Designing a nanobody against a DUF2004 protein

Our target is a DUF2004 domain-containing protein from Bacteroidaceae: MKTQVTHLGMIDSENRQQSYGARIQLDGKEVYVDLNFYTLRPDASGWAEVYEDYITHLAEHRRTVETALRRDFEKGGIVRKYIDCHLKELPSSILEKMLAPAPPSLSPEERLLSLLSLKRIGLYPGDDAYAVWDYTPGWQYTDQLIVGNTDEAGKLEYVSWES

We started from this nanobody, numbered sequentially rather than by an antibody scheme: QVQLQESGGGLVQAGGSLRLSCAASGYIFGLKFMGWYRQAPGKEREFVAAIIFGDELEYADSVKGRFTISRDNAKNTVYLQMNSLKPEDTAVYYCAAKVFGKGVKKYWGQGTQVTVSS

Predicted complex (target, then binder):
Amino acid sequence: MKTQVTHLGMIDSENRQQSYGARIQLDGKEVYVDLNFYTLRPDASGWAEVYEDYITHLAEHRRTVETALRRDFEKGGIVRKYIDCHLKELPSSILEKMLAPAPPSLSPEERLLSLLSLKRIGLYPGDDAYAVWDYTPGWQYTDQLIVGNTDEAGKLEYVSWES
Amino acid sequence: QVQLQESGGGLVQAGGSLRLSCAASGYIFGLKFMGWYRQAPGKEREFVAAIIFGDELEYADSVKGRFTISRDNAKNTVYLQMNSLKPEDTAVYYCAAKVFGKGVKKYWGQGTQVTVSS
Repeated sequence: MKTQVTHLGMIDSENRQQSYGARIQLDGKEVYVDLNFYTLRPDASGWAEVYEDYITHLAEHRRTVETALRRDFEKGGIVRKYIDCHLKELPSSILEKMLAPAPPSLSPEERLLSLLSLKRIGLYPGDDAYAVWDYTPGWQYTDQLIVGNTDEAGKLEYVSWES
Repeated sequence: QVQLQESGGGLVQAGGSLRLSCAASGYIFGLKFMGWYRQAPGKEREFVAAIIFGDELEYADSVKGRFTISRDNAKNTVYLQMNSLKPEDTAVYYCAAKVFGKGVKKYWGQGTQVTVSS
């Protein structure tokens, strides 16, 4: 069955070997959104309504995820560990370049936290954690991601460090 | 799983050009990063260039202006056009691909030698 959805066009949810994606604008930034049917049962219905509701509230969901990233950082969680690892392990010449866009008056940790930029939102109908929100300070500096994982309503499930 | 087939390496004099190719095949669903890394003898592997999400281009500073990454969507192939080659560009060049899902799976080619003589 083929269904028209916002941003991604005509979707064949029965083709599990196809990922649908497009670039969109979110809060003035370009972000890649993709929709994936790996875990959806073949006879499932209702995925398009969940998708449209999620897409309609992306700005709200982004704020939820980014609030959670900061909270995780402040309590010494995985975001803090990610930042500390990068500050310790990357060469100083790379660190200088990576941190340059952030105000030098901030601590190195706060500078790197502010530079985690949203690049991709992956949507997975039928999965317990419906959406993944991928953050990086830049592909040229690191292949490691900080990921916010939300349910269908945009509620944060957990933050993870992915590579 | 993804298979990466590299070609185009070789010996070239300084100032010359080479074009590397990397064709992806197999389970390419979700393949949103293709690019190149290189490793010179006695040095750590370093990022060279990549195409991300189909059209975001990134380059290492050491190659900006000299190297150009491009793709052929019909063939799932990326190219690295290397111009104004220098002896310090001598390395094994590795094609890299990432499949974005619930987690990221990375794939590497076997590498192709590029040697730039003075």

Every structure and binding outcome here was predicted by computer, and none was measured.

The first mutant carried K98R, in the binder's CDR3, and its predicted hold on the target was far tighter than that of the starting design. The lysine had only grazed the target's D143, whereas the arginine settled against it. The binder's K106 also gained a hydrogen bond to the backbone of that aspartate, and its E58 gained one to the target's Q140. Arginine's broad, positive tip probably suited this acidic spot better. This mutant became the parent sequence, the one that further swaps built on.

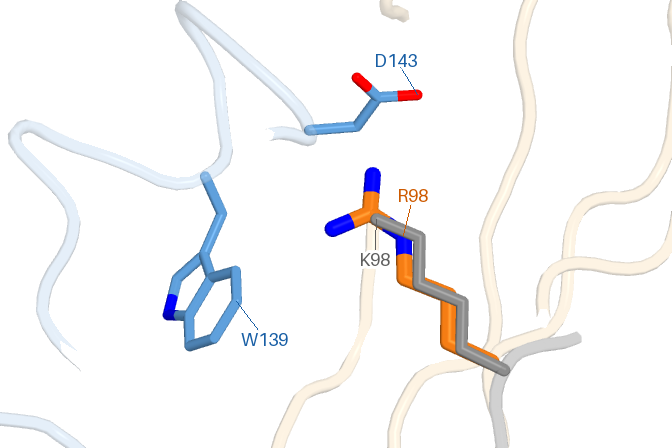
K98R is shown near the target's W139 and D143, with the old side chain in gray, the new one in orange and target residues in blue. The close-ups each come from a single predicted structure, whose polar contacts are dashed; a bond that most other predictions lack is treated as absent in the text.

Next came K32H, in CDR1, and here the swap raised predicted binding. Histidine still lay against the target's Y32 but gave up the lysine's hydrogen bond to it, and the binder's F53 lost touch with the target's K119. Those losses don't explain a gain, though a compact ring may simply have fitted better than a long, flexible chain. We kept H32.

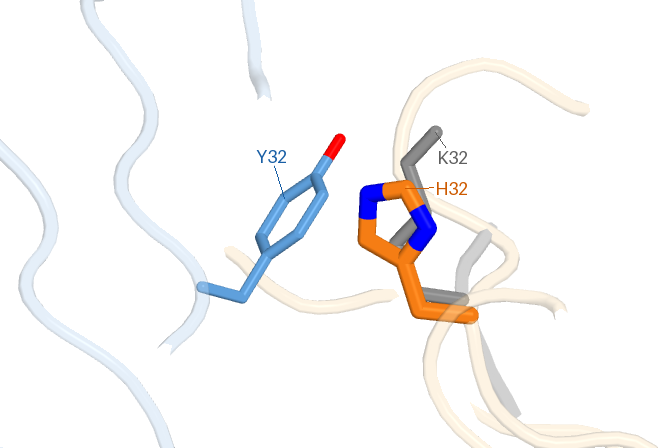
K32H is shown beside the target's Y32.

Applied to that new parent sequence, F100E in CDR3 strongly disfavored modelled binding. The phenylalanine had rested on the target's R120 and W139. Glutamate formed a salt bridge with R120 but let go of W139, and the binder's E56 lost its links to the target's K119 and W139. Apparently a charge pair could not replace a large ring here.

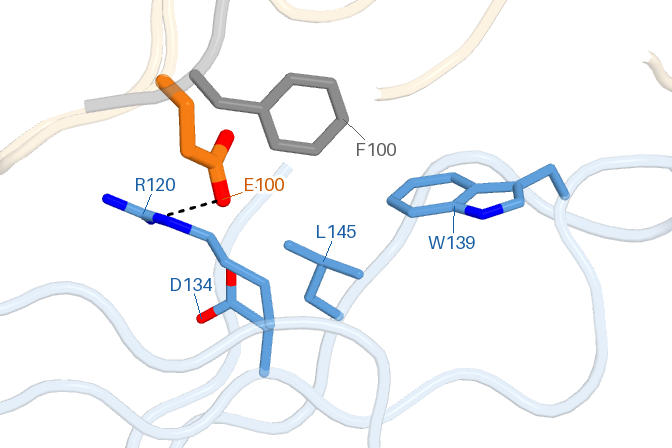
F100E is shown among the target's R120, D134, W139 and L145.

With F53W and E58D in CDR2 and K106Q in CDR3, the next mutant's predicted affinity decreased sharply. In the parent sequence, F53 had nestled among the target's Y32, R120 and W139, E58 had hydrogen-bonded to the target's Q140, and K106 had paired with the target's D143. The mutant could not be placed reliably on the target, so we can't say whether the bigger ring, the shorter acid or the lost charge was responsible.

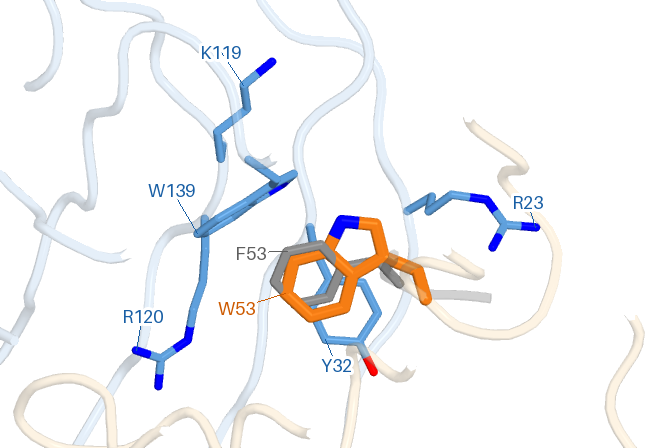
F53W is shown with the target's R23, Y32, K119, R120 and W139.

Between the parent sequence and its I52M mutant, in CDR2, the better predicted binder was the parent by far. Both side chains touched the target's W139, but with methionine the backbone hydrogen bond to the target's R23 disappeared. So did more distant links, including the salt bridge from the binder's framework D61 to the target's K97. The stiff, branched isoleucine may have helped hold the loop in position.

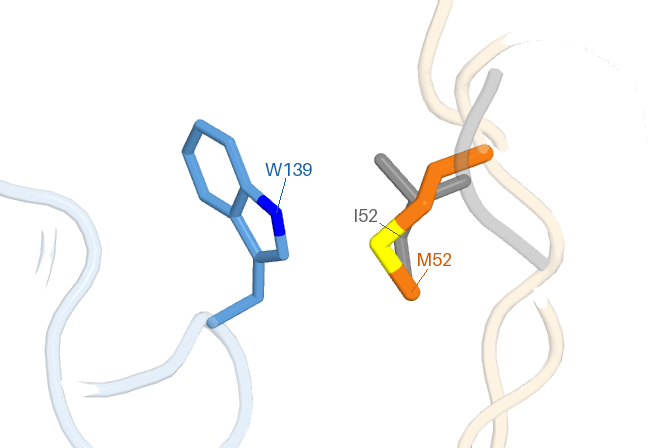
I52M is shown next to the target's W139.

K106H, in CDR3, left the modelled grip about as it was. Histidine stayed against the target's D143 but lacked the lysine's salt bridge to it and the hydrogen bonds to the target's backbone at D143 and S163. Those polar links therefore seemed to add little net benefit. The parent sequence stayed unchanged.

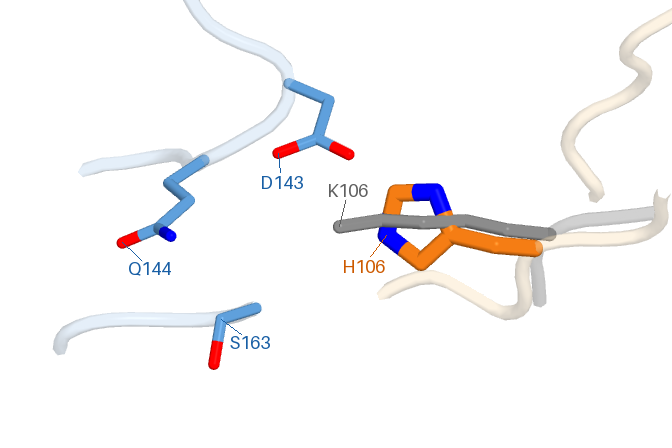
K106H is shown with the target's D143, Q144 and S163.

In the same loop, K102V greatly lowered predicted binding. This lysine had stretched along the target's Y124 and V132, forming a salt bridge with D127 and a hydrogen bond to the backbone of A129. Valine only brushed Y124 and V132, and the binder's neighboring G101 lost its backbone hydrogen bonds to the target. The site seemed to need both lysine's long, greasy stem and its charged end.

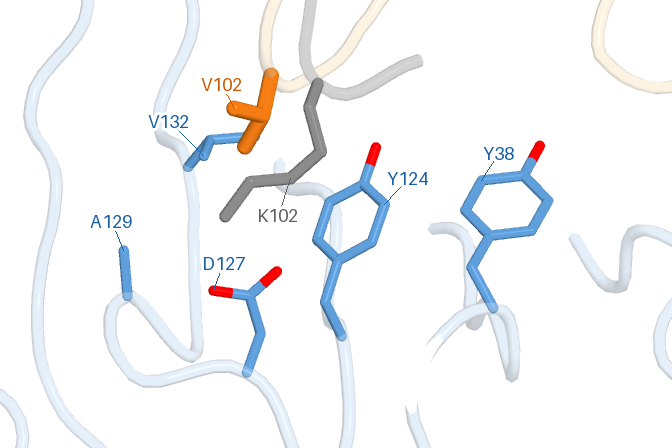
K102V is shown among the target's Y38, Y124, D127, A129 and V132.

Applied together, F53D and E56F in CDR2 and R98K in CDR3 heavily disfavored computed binding. They removed the ring that had sat among the target's Y32, R120 and W139, took away the acid paired with the target's K119, and undid the earlier arginine gain. Any of these could have hurt, and no trustworthy arrangement of the complex emerged to tell them apart.

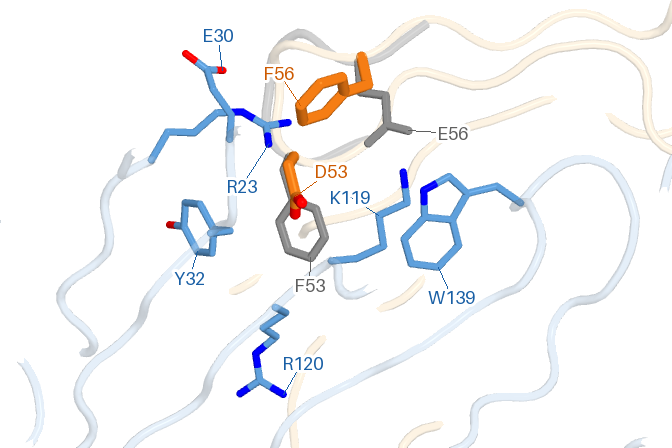
F53D and E56F are laid onto the earlier design's pose, near the target's R23, E30, Y32, K119, R120 and W139.

Back in CDR1, the H32R mutant's predicted affinity fell steeply. Arginine kept the contact with the target's Y32 and added hydrogen bonds to it and to S19, while the binder's F53 lost its backbone bond to the target's R23. Both lysine and arginine had now bonded to Y32 and still trailed histidine, which suggests that a long, positive side chain cost more here than its bonds repaid.

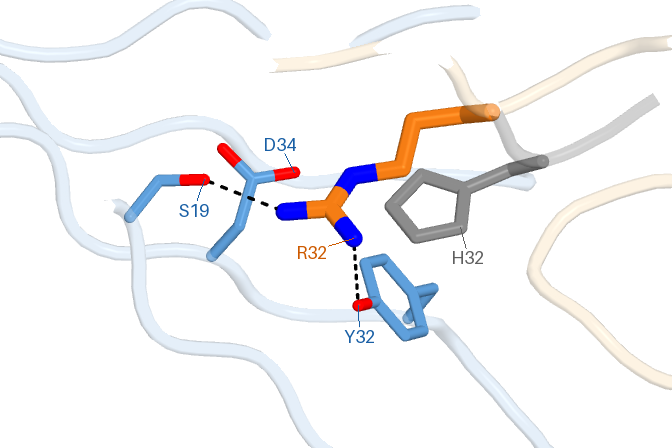
H32R is shown with the target's S19, Y32 and D34.

Of the parent sequence and a mutant combining E58W in CDR2 with R98K and G101E in CDR3, the parent was expected to bind much better. Tryptophan lay against the target's W139 and Q140 without the old hydrogen bond to Q140, and lysine still reached the target's D143. At position 101, glycine's backbone bonds to the target's R120 and Y124 gave way to glancing contact. That turn may have had little room for a side chain, but no mutant tested this alone.

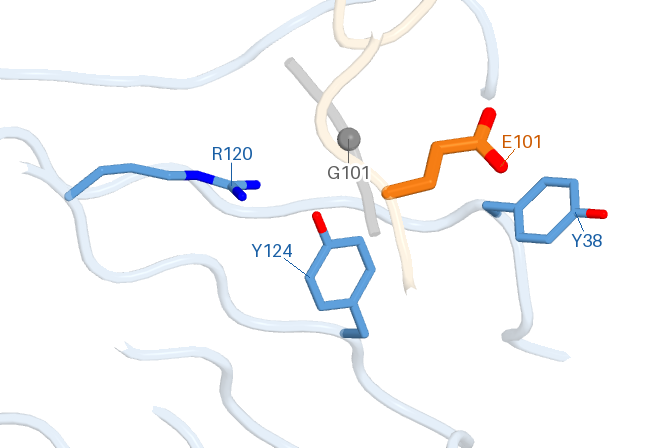
G101E is shown near the target's Y38, R120 and Y124.

F33K, I52G and F100E, one swap in each CDR, left the predicted hold far looser. Lysine still met the target's W139, as F33 had, but glycine hardly reached it. This time the glutamate at position 100 lay against the target's Y124 and close to its D34, where like charges would repel. F100E had already done badly alone, so the share of the other swaps was unclear.

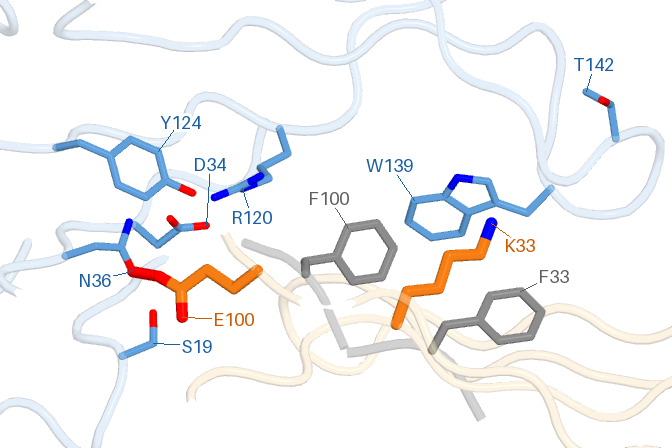
F100E and F33K are shown with the target's S19, D34, N36, R120, Y124, W139 and T142.

Then came F33V alone, and here modelled binding dropped a long way. Phenylalanine had leaned on the target's W139, while valine found no lasting partner. The binder's E56 also lost its hydrogen bond to that tryptophan, and its G101 lost its backbone bonds to the target. Valine was probably too short to span the gap.

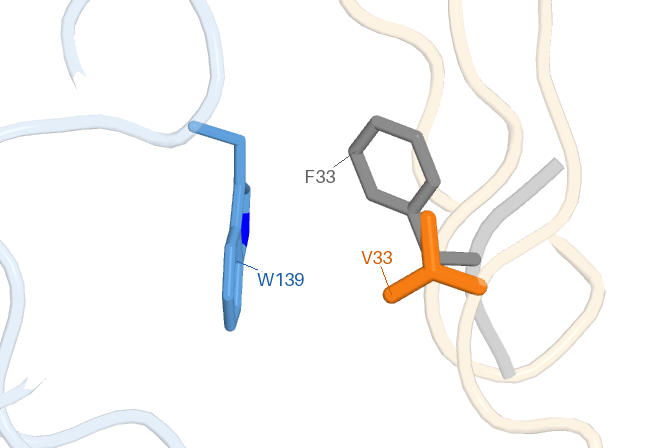
F33V is shown beside the target's W139.

Introduced into the parent sequence, F33S, F53Y and R98A, again spread across the CDRs, strongly disfavored predicted binding. Serine no longer reached the target's W139, and alanine no longer reached its D143. Tyrosine stayed with the target's Y32 and R120 but lost W139 and the backbone bond to R23. Uncovering the tryptophan may have mattered, though the swaps could not be separated.

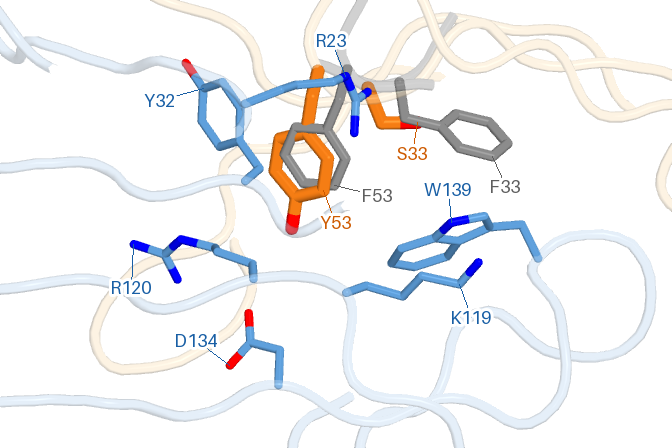
F53Y and F33S are shown with the target's R23, Y32, K119, R120, D134 and W139.

The F53Q mutant's computed affinity decreased greatly. With glutamine in place of the CDR2 ring that had touched the target's Y32, R120 and W139, the nanobody had no dependable placement. We can't inspect new contacts, but this single swap suggests that the phenyl ring was an anchor.

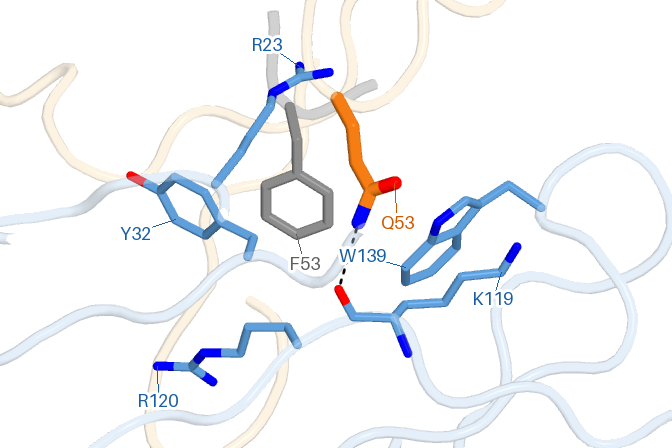
F53Q is shown among the target's R23, Y32, K119, R120 and W139.

Between the parent sequence and F100V, in CDR3, the predictions favored the parent by a wide margin. Valine kept contact with the target's R120 but, like glutamate, lost W139. Being hydrophobic was apparently not enough without the reach and flat face of a ring.

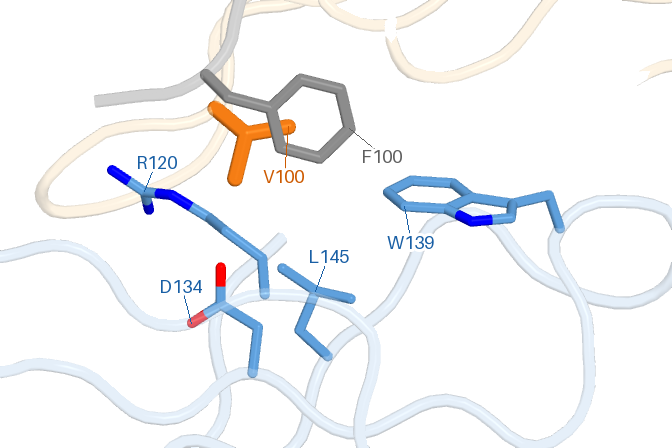
F100V is shown with the target's R120, D134, W139 and L145.

F29P and G30N in CDR1, with V104R in CDR3, left the predicted hold tighter. Position 29 had no stable contact before or after, but asparagine reached the target's S19 where glycine had had no steady partner. Arginine traded valine's contact with the target's L145 for a salt bridge to E162. Meanwhile the binder's H32 left the target's Y32 to hydrogen-bond with D34 and rest on R120, and the binder's Y27 met the target's Q17. The new charge pair, a reshaped CDR1 or both could have helped. All three swaps entered the parent sequence.

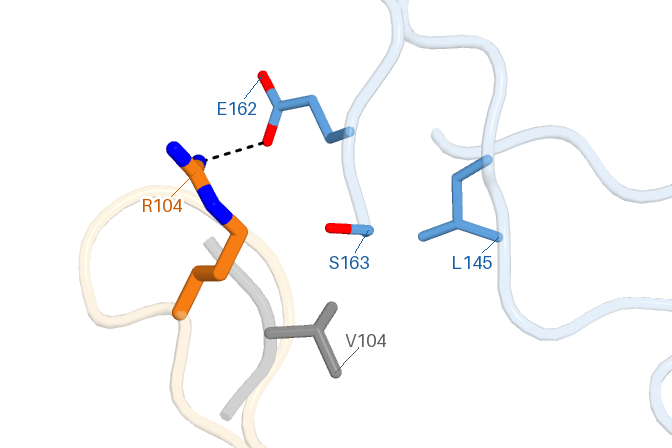
V104R is shown near the target's L145, E162 and S163.

On that parent, F53Y in CDR2 lowered predicted binding. Tyrosine kept the contacts with the target's Y32, K119, R120 and W139 but lost R23, and the binder's E56 and E58 lost their hydrogen bonds to the target's W139 and Q140, respectively. Even an added hydroxyl seemed to disturb the fit, and we kept phenylalanine.

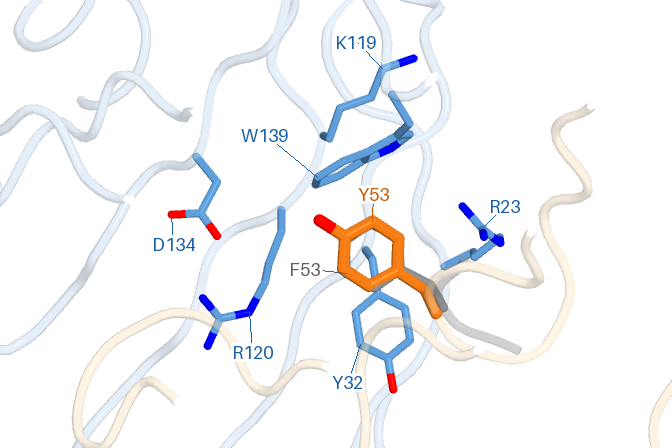
F53Y is shown among the target's R23, Y32, K119, R120, D134 and W139.

The best design overall carried F29P, G30N, K32H, K98R and V104R, and was predicted to bind far better than the start, with a confidently modelled interface: QVQLQESGGGLVQAGGSLRLSCAASGYIPNLHFMGWYRQAPGKEREFVAAIIFGDELEYADSVKGRFTISRDNAKNTVYLQMNSLKPEDTAVYYCAARVFGKGRKKYWGQGTQVTVSS

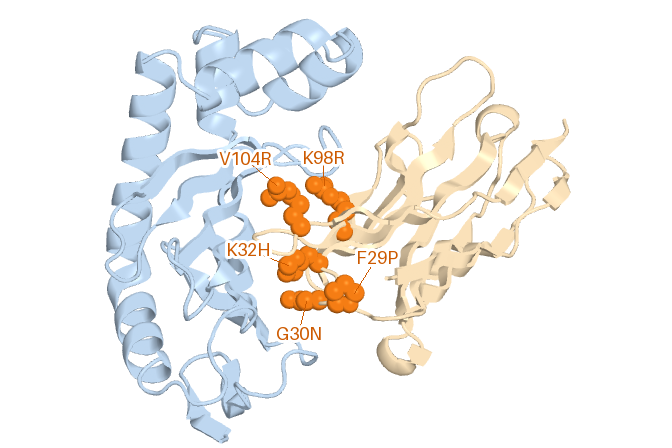
The final complex is shown with the target in pale blue, the binder in pale orange and the side chains that differ from the start as orange spheres.

So what did this target want from a binder? The predictions favored a hydrophobic core around its W139 and R120, supplied by phenylalanines at binder positions 53 and 100 and supported by F33 and I52. Around that core they favored complementary charges: the binder's K102 for the target's D127, arginine at 98 for its D143, and histidine rather than a long cation at 32. The best design also paired the binder's D55 and E56 with the target's R23 and K119, and its R104 with the target's E162, though none of these was tested alone. Position 106 tolerated histidine. The predictions argued against shrinking the core residues, making them polar or shortening K102, and against counting on a new hydrogen bond or salt bridge to make up for a poorer fit.